Mutating a nanobody against a LuxR family regulator

The target is a LuxR family transcriptional regulator from an Actinomycetota bacterium, and the binder is a nanobody. Every structure and binding outcome here is a prediction from modeled complexes, not a measurement.

Target sequence: MPHDPLPTHGITGEDHESKVRSLSETDRAILGRIAEGDSDAQVAEAVFLNLQTVRNHVSGLLRTFDCTNRTQLALAVVHDRYRRADKENNNSPFG

Starting nanobody: QVQLVESGGGLVQAGGSLRLSCVVSGSTLSTYAAGWYRQAPGKQRELVAAISSRGITFYVDSVKGRFTISKDNAKKTVYLQMNSLKPEDTADYFCNLKRAANMDKGVWGQGTQVTVSS

Predicted complex (target, then binder):
């Protein structure tokens, strides 16, 4: 399925942007790196944490966004970014 | 033996700017990630900004947009440019280097004091 496979339960009433804004500074940074395709080791270096601490944070993020794996989480974030860009440009074919 | 020497701290009025430097000796900088931490009296040391070996930066919310971390691998120096300083930025500032390969404990400097008066 080419569309965002976001879990619908527990998130339907909130945008991913709202969930992202409620995250800690560290979790927002980790989520951003995951969306860029970084491995856990690359994330660890980027946020200045050891690898096990990053793995713990990623596990928490998966629970927060009702995702089963990093790929699903990364796709959810990327899809939300494009959806926001489309709204700003007013390019929706449905208005 | 890897050693770090911080400098550039001092007394500055709110709204002012300072640039901290962290000079590395005894190793190259290019294979390390670097972080700036701060510690106010009675508080825990907290990460303020970090830069990966490849140049990816991270900032805590309280300094984002005001502080900039950078590095010069040739000069073996990590910088923290601090603009729009506030009294709550008053702290001892410490540089820490961690090897990118494992991101373990790392090496600390002695720190440099920043005092921001209102």
């Amino acid at each position: 399925m080419p569309h965002d496979p976001l879990p619908t339960h527990g998130i339907t009433g909130e945008d991913h942007e709202s969930k992202v804004r409620s995250l800690s500074e560290t979790d927002r940074a980790i989520l951003g790196r995951i969306a860029e395709g970084d491995s856990d080791a690359q994330v660890a270096e980027a946020v200045f944490l050891n690898l096990q601490t990053v793995r713990n944070h990623v596990s928490g993020l998966l629970r927060t966004f009702d995702c089963t794996n990093r790929t699903q989480l990364a796709l959810a974030v990327v899809h939300d970014r494009y959806r926001r860009a489309d709204k700003e440009n007013n390019n929706s074919p449905f208005g | 033996q890897v050693q770090l020497v911080e400098s550039g701290g001092g007394l500055v009025q709110a709204g002012g700017s300072l640039r901290l430097s962290c000079v590395v000796s005894g190793s190259t900088l290019s294979t390390y990630a670097a972080g700036w931490y701060r510690q106010a009296p009675g508080k825990q040391r907290e990460l303020v900004a970090a830069i990966s070996s490849r140049g990816i930066t991270f900032y805590v919310d309280s300094v984002k947009g005001r502080f900039t971390i950078s590095k010069d691998n040739a000069k073996k120096t990590v910088y923290l440019q601090m603009n729009s300083l506030k009294p709550e930025d008053t702290a001892d500032y410490f540089c820490n280097l961690k090897r990118a390969a494992n991101m373990d404990k790392g090496v600390w400097g002695q720190g440099t004091q920043v005092t921001v008066s209102s």

The site on the target combines helical residues, including Glu25, Arg28, Arg33 and much of the stretch from Gln42 to Val47, with the loop residues Asp38, Phe48, Leu49 and Asn50. It offers both charged and hydrophobic side chains.

Numbering runs sequentially along each chain and follows no antibody scheme. All mutations are in the nanobody, and each mutant is compared with the parent, the best design up to that point.

1. What do A34S, S52Q and F58W do together? Ala34 in CDR1 grazes target Phe48. In CDR2, Ser52 rests against target Glu45, and Phe58 covers target Glu25, Thr26, Ala29 and Val47. Result: The trio is predicted to destabilize the complex greatly, and no reliable binding mode emerges. Both CDR2 side chains grow, so crowding is one possibility. The starting design remains the parent.

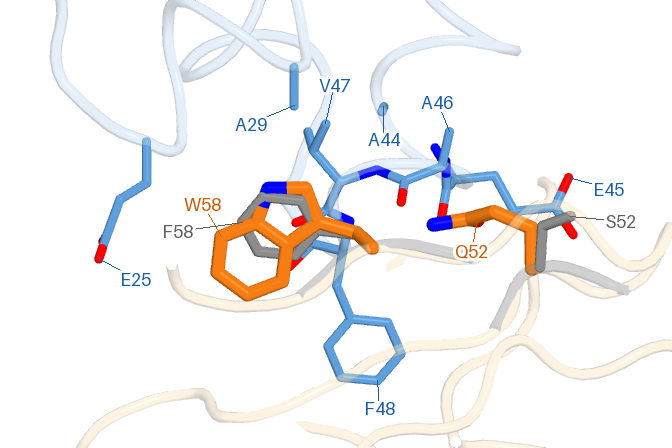
F58W and S52Q with target Glu25, Ala29, Glu45 and Val47, showing old side chains in gray, new ones in orange and target residues in blue. Here and below, any dashes link polar atoms that lie close in one sampled model; the description keeps to bonds found in a majority of the models.

2. How does S52T with M103S fare? Ser52 touches target Glu45, while Met103 in CDR3 spans target Ala44, Glu45 and Phe48. Result: Severe destabilization is predicted, and the nanobody's placement becomes uncertain. Serine lacks methionine's reach and nonpolar surface, which may matter, though the branched threonine could also contribute.

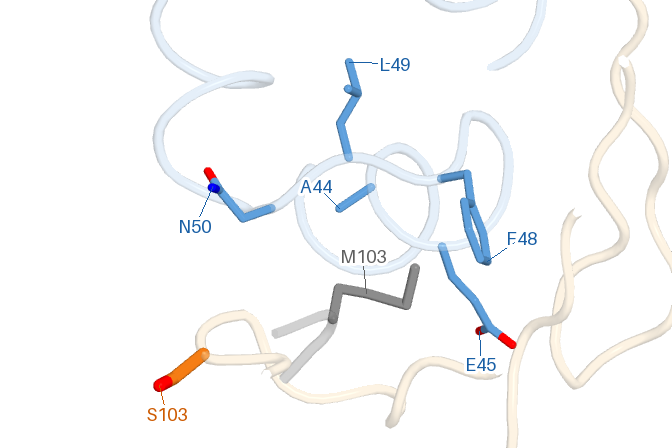
M103S with target Ala44, Glu45 and Phe48.

3. What about A33N and G35V in CDR1? Ala33 lies against target Phe48, and Gly35 is just within reach of it. Result: This mutant is predicted to be far less stable in complex, with no dependable orientation. A polar amide and a branched valine may be more than the space around the ring can hold.

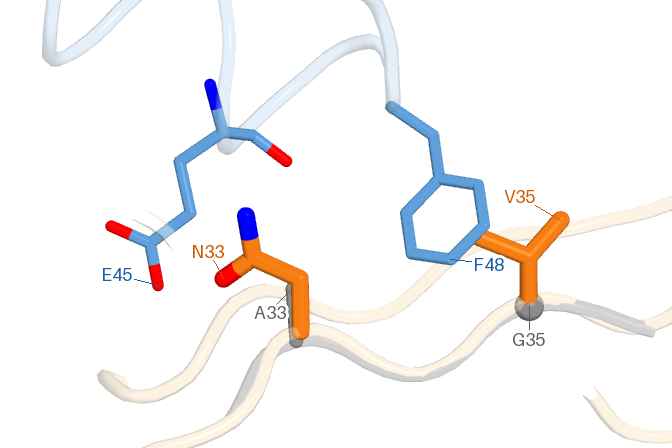
A33N and G35V with target Glu45 and Phe48.

4. Where do S52G, N96I and K98R lead? Ser52 meets target Glu45, and the CDR3 residues Asn96 and Lys98 both flank target Phe48. Result: They are predicted to destabilize the complex heavily, leaving its geometry unresolved. Isoleucine might seem a natural partner for an aromatic ring, but its branching could fit poorly, and glycine removes the side chain facing Glu45.

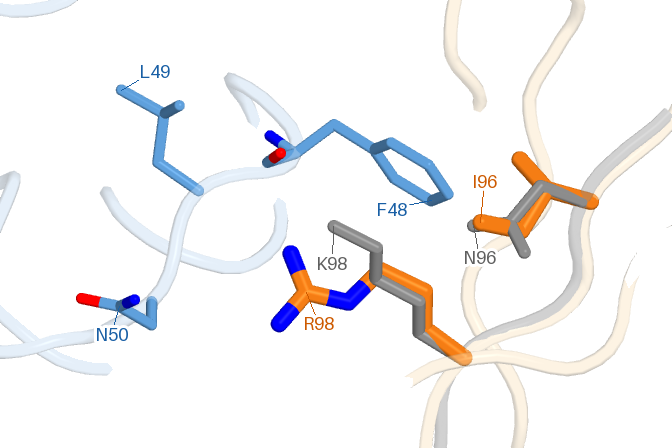
K98R and N96I with target Phe48, Leu49 and Asn50.

5. How do S52K and M103Y affect the complex? The old serine sits by target Glu45, and the old methionine lies across target Ala44, Glu45 and Phe48. Result: Predicted stability drops sharply, and no convincing arrangement appears. Lysine complements glutamate in charge, but it may be too long here, and tyrosine cannot bend as methionine does.

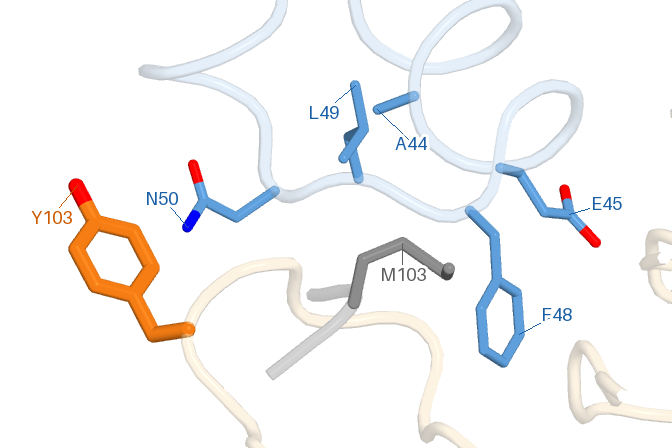
M103Y with target Ala44, Glu45 and Phe48.

6. What follows from I56E and K98F? Ile56 in CDR2 leans on target Arg33 and Ala46, and Lys98 runs alongside target Phe48. Result: The pair is predicted to destabilize the complex badly, with no trustworthy fit. A salt bridge and a ring stack look possible on paper, but glutamate gives up hydrophobic surface and phenylalanine gives up flexibility. Either loss could be responsible.

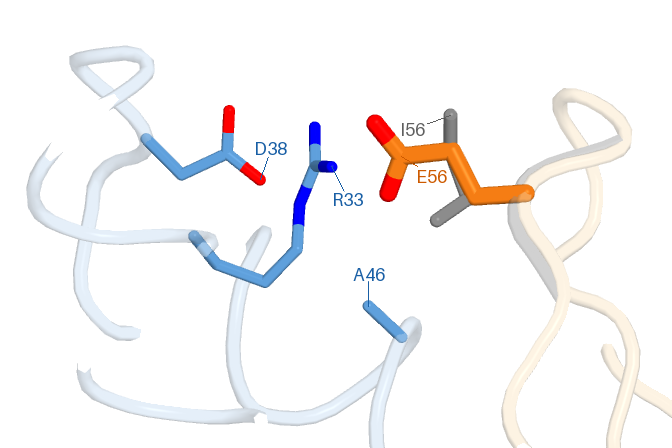
I56E with target Arg33, Asp38 and Ala46.

7. What is the effect of A34R, S53V and N96G? Ala34 brushes target Phe48, Asn96 touches it more fully, and Ser53 in CDR2 hydrogen bonds to target Glu45 through both backbone and side chain. Result: A large loss of stability is predicted, and the docking is indeterminate. Valine has no hydroxyl to offer Glu45, although the bulky arginine and the missing side chain at 96 are also suspects.

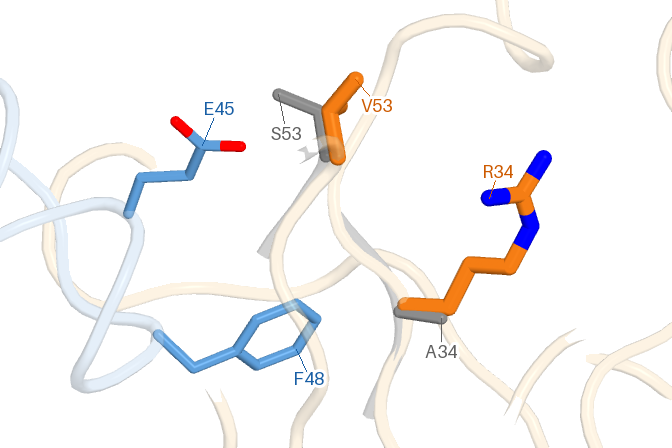
S53V and A34R with target Glu45 and Phe48.

8. How do S53Y and F58G play out? Ser53 supplies hydrogen bonds to target Glu45, and Phe58 lies over target Glu25, Thr26, Ala29 and Val47. Result: These mutations are predicted to destabilize the complex severely, and the model finds no firm position for the nanobody. Tyrosine holds its hydroxyl much farther out than serine, while glycine removes a broad contact surface. Both probably hurt.

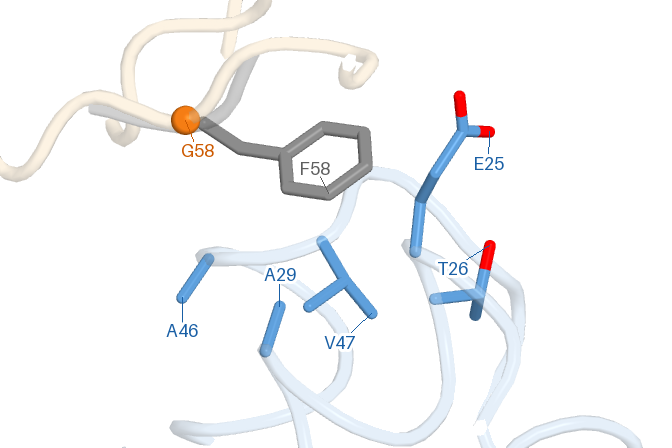
F58G with target Glu25, Thr26, Ala29 and Val47.

9. What comes of pairing N96Q with K98R? Asn96 and Lys98 each contact target Phe48 from CDR3. Result: The pair is predicted to stabilize the complex, and this mutant becomes the parent. Gln96 and Arg98 still lie against Phe48, so the contacts alone do not explain the gain. A longer amide and a flat guanidinium group may cover the ring better. K98R also appears in mutant 4, suggesting that the trouble there lies with S52G or N96I.

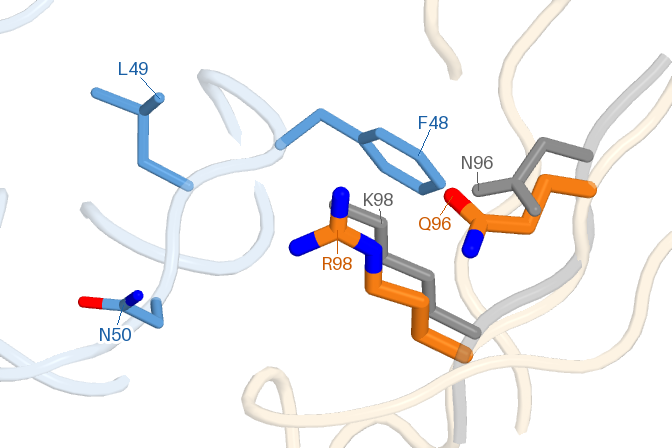
K98R and N96Q with target Phe48, Leu49 and Asn50.

10. What do A50V and R54T do in CDR2? Ala50 touches target Phe48. Arg54 forms a salt bridge with target Asp38 and rests on target Gln42, close to the like-charged target Arg33. Result: The complex is predicted to be greatly destabilized, and its arrangement is in doubt. Threonine would remove any repulsion from Arg33 but forfeit the salt bridge, and valine may crowd Phe48.

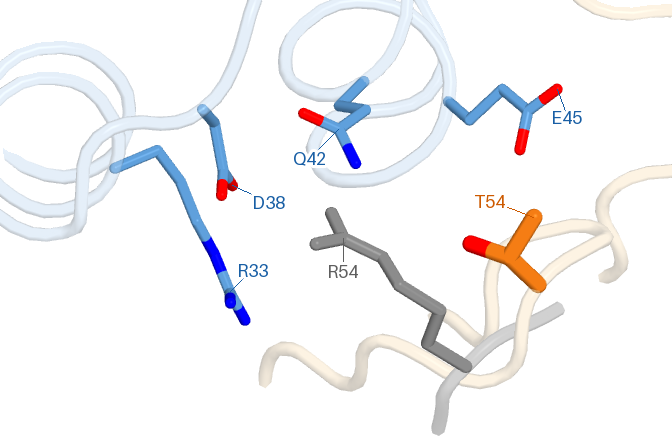
R54T with target Arg33, Asp38 and Gln42.

11. How does the combination of G35S, R54K and D104P fare? Gly35 skims target Phe48, Arg54 pairs with target Asp38, and Asp104 in CDR3 makes marginal contact with target Asn50 and Leu51. Result: It is predicted to destabilize the complex strongly, yielding no credible binding mode. Lysine keeps the charge but not arginine's hydrogen-bonding geometry. Proline may also distort CDR3, and serine puts a hydroxyl near the ring.

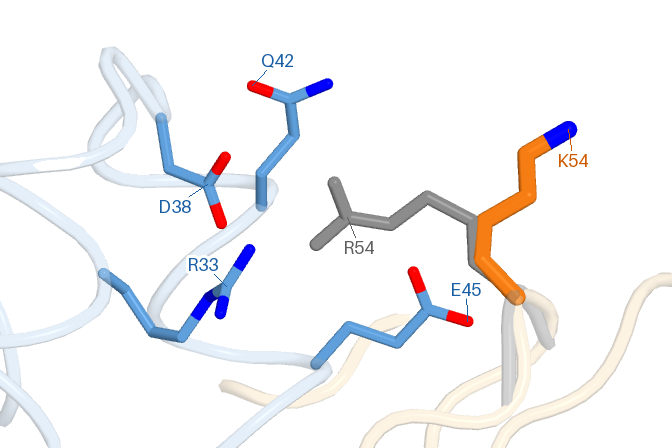
R54K with target Arg33, Asp38 and Gln42.

12. What about S52Y with M103I? Ser52 borders target Glu45, and Met103 reaches over target Ala44, Glu45 and Phe48. Result: The prediction is a much less stable complex with no settled orientation. Tyrosine may be too large, and isoleucine, though hydrophobic, is shorter and stiffer than methionine. All three replacements of Met103 so far accompany a change at 52, so their effects cannot be separated.

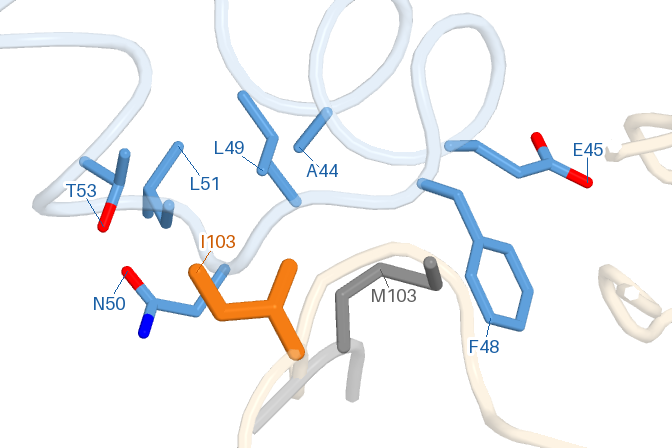
M103I with target Ala44, Glu45 and Phe48.

13. What happens with A50M, S52L and S53H? Ala50 contacts target Phe48, while the two serines face target Glu45, with Ser53 hydrogen bonding to it. Result: Together they are predicted to destabilize the complex drastically, and the nanobody cannot be placed with confidence. Three small side chains grow at once, probably overfilling this part of the interface.

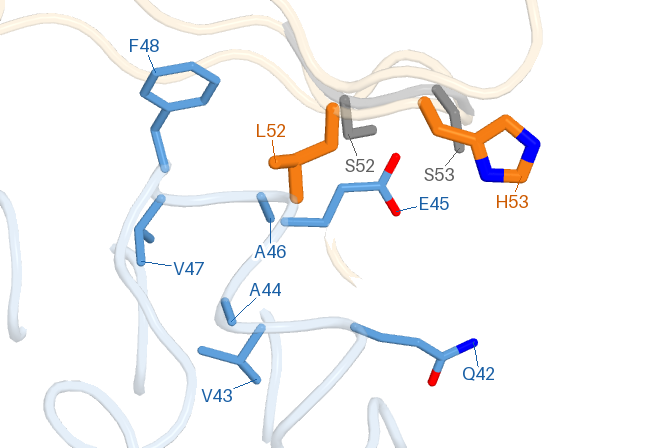
S52L and S53H with target Glu45, Ala46, Val47 and Phe48.

14. Where do A50F, R54G and D104G take the design? Ala50 adjoins target Phe48, Arg54 engages target Asp38 and Gln42, and Asp104 lightly touches target Asn50 and Leu51. Result: Major destabilization is predicted, without a reliable structure for the complex. The new ring may compete with Phe48 for space, while the glycines remove a salt bridge and could loosen two loops.

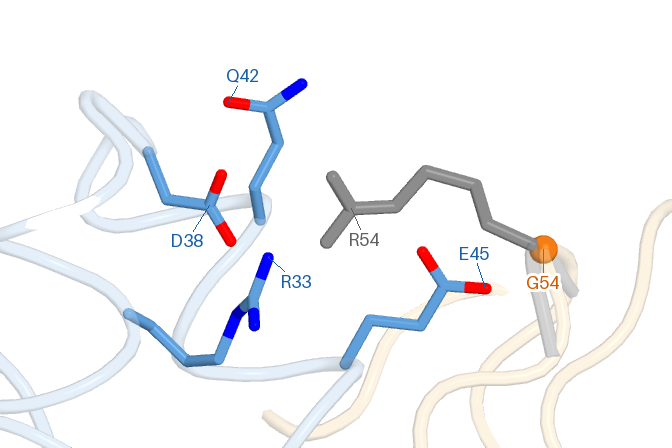
R54G with target Arg33, Asp38 and Gln42.

15. What is the effect of G35A, A50P and S52D? Gly35 only grazes target Phe48, Ala50 sits against it, and Ser52 meets target Glu45. Result: This set is predicted to stabilize the complex, so it joins N96Q and K98R in the new parent. Ala35 now contacts Phe48, Pro50 touches both target Val47 and Phe48, and Asp52 lies against target Glu45 and Ala46 despite sharing Glu45's negative charge. Arg54 gains a hydrogen bond to the backbone of target Gln42. Meanwhile the nanobody's Ala33, Leu47 and Phe58 lose contact with target Glu45, Phe48 and Thr26, respectively. Compact additions may tighten the fit around the ring, but no single mutation can be credited.

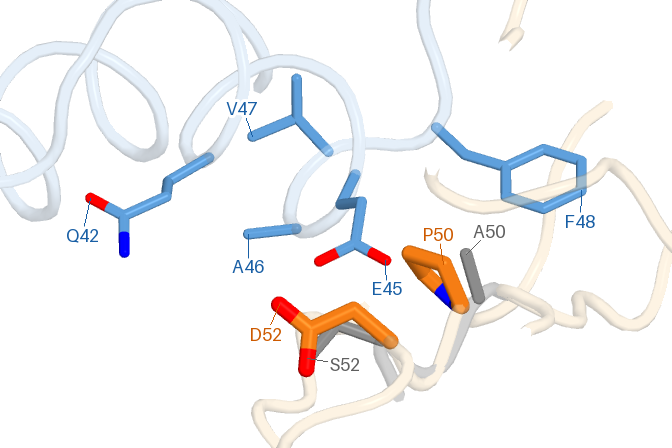
S52D and A50P with target Glu45, Ala46, Val47 and Phe48.

16. How do A33V and D52V compare with this parent? Ala33 touches target Phe48, and Asp52 sits against target Glu45 and Ala46, with like charges close together. Result: The two valines are predicted to destabilize the complex greatly. The nanobody adopts a different pose, with Val33 against target Tyr82 and Val52 against target Val78. Branched side chains may fit the original site poorly.

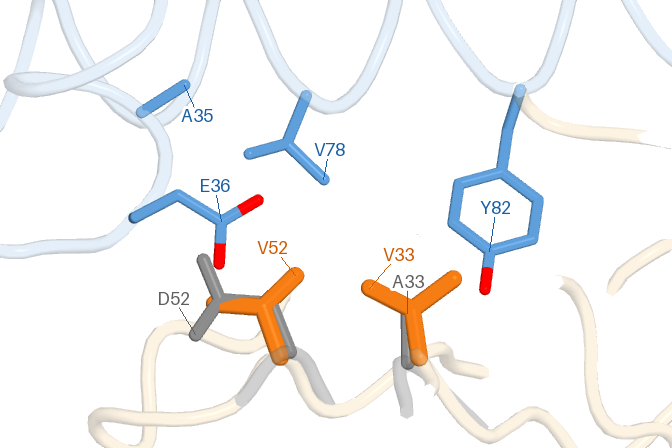
D52V and A33V with target Val78 and Tyr82.

17. What do D52N and D104Y bring? Asp52 contacts target Glu45 and Ala46, while Asp104 is at the fringe of target Asn50. Result: Predicted stability falls steeply, and no clear binding mode remains. Asparagine keeps aspartate's shape without its charge, which might be expected to help beside Glu45. Either that charge is useful in a way the contacts do not reveal, or the tyrosine outweighs any benefit.

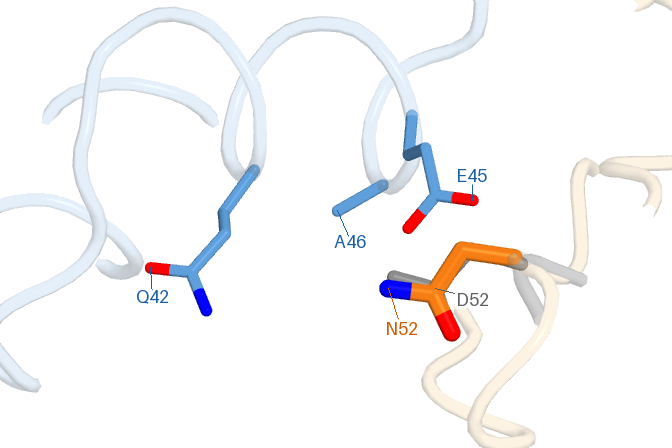
D52N with target Gln42, Glu45 and Ala46.

18. And D52N with R54I? Asp52 neighbors target Glu45 and Ala46, while Arg54 forms its salt bridge to target Asp38 and hydrogen bonds to the backbone of target Gln42. Result: This pairing is predicted to destabilize the complex severely, leaving the docking uncertain. Isoleucine can make neither of arginine's polar interactions, though D52N, shared with the previous mutant, may also be costly.

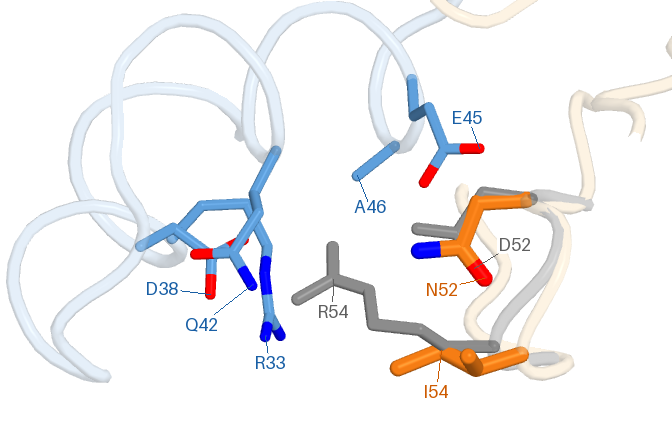
D52N and R54I with target Asp38, Gln42 and Glu45.

19. How do D52S and R98V fare? Asp52 rests on target Glu45 and Ala46, and Arg98 lies along target Phe48. Result: They are predicted to destabilize the complex by a wide margin, with no dependable placement. Serine is the starting residue at 52 and is compatible with this site in earlier parents, so suspicion falls on the short valine, although serine may suit the Pro50 background less well.

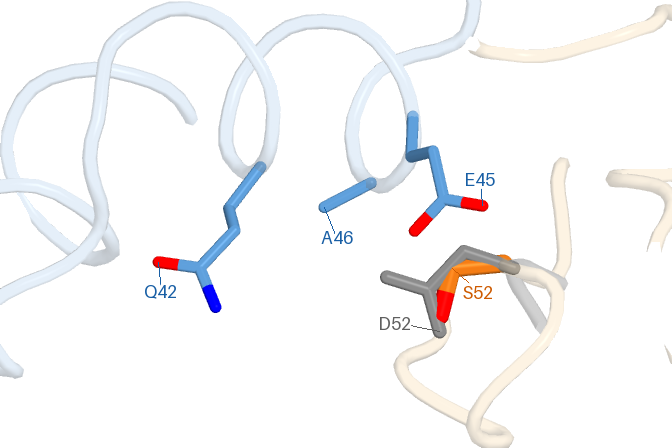
D52S with target Gln42, Glu45 and Ala46.

The best design overall is mutant 15, carrying G35A, A50P, S52D, N96Q and K98R. Its interface is modeled with confidence, and it is predicted to form a far more stable complex than the starting nanobody.

Final nanobody: QVQLVESGGGLVQAGGSLRLSCVVSGSTLSTYAAAWYRQAPGKQRELVAPIDSRGITFYVDSVKGRFTISKDNAKKTVYLQMNSLKPEDTADYFCQLRRAANMDKGVWGQGTQVTVSS

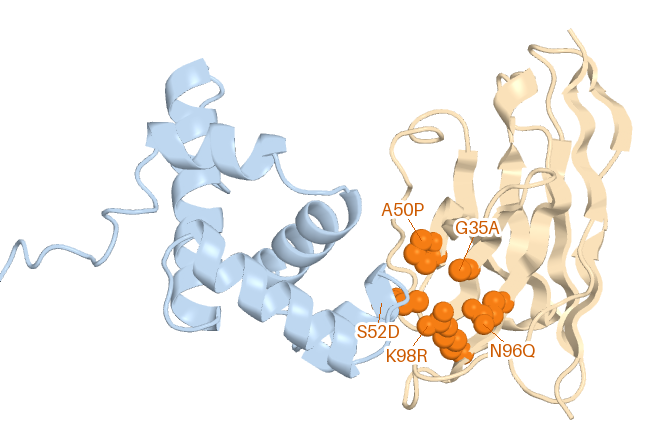
The whole final complex, with the target in pale blue, the nanobody in pale orange and side chains that differ from the start as orange spheres.

What does this target want from a binder? Above all, the predictions favor a close-fitting pocket for target Phe48. The nanobody builds it from compact Ala33, Ala35 and Pro50, aromatic Tyr37, and the long, unbranched reach of Gln96, Arg98 and Met103.

Around target Glu45, they favor a short polar residue at nanobody position 52, aspartate in the best design, and a small hydrogen bond donor, Ser53. Arg54 ties down target Asp38 and Gln42. Hydrophobic Ile56 and Phe58 cover target Ala46 and Ala29, respectively, while the framework's Asp61 forms a salt bridge with target Arg28.

The predictions disfavor bulky or branched replacements around the Phe48 pocket and at positions 52 and 53, as well as loss of Arg54. Since every mutant changes several residues, these preferences are inferences from combinations. Taken together, they favor modest changes in size that preserve the existing polar contacts, with shape appearing to count for more than simple charge matching.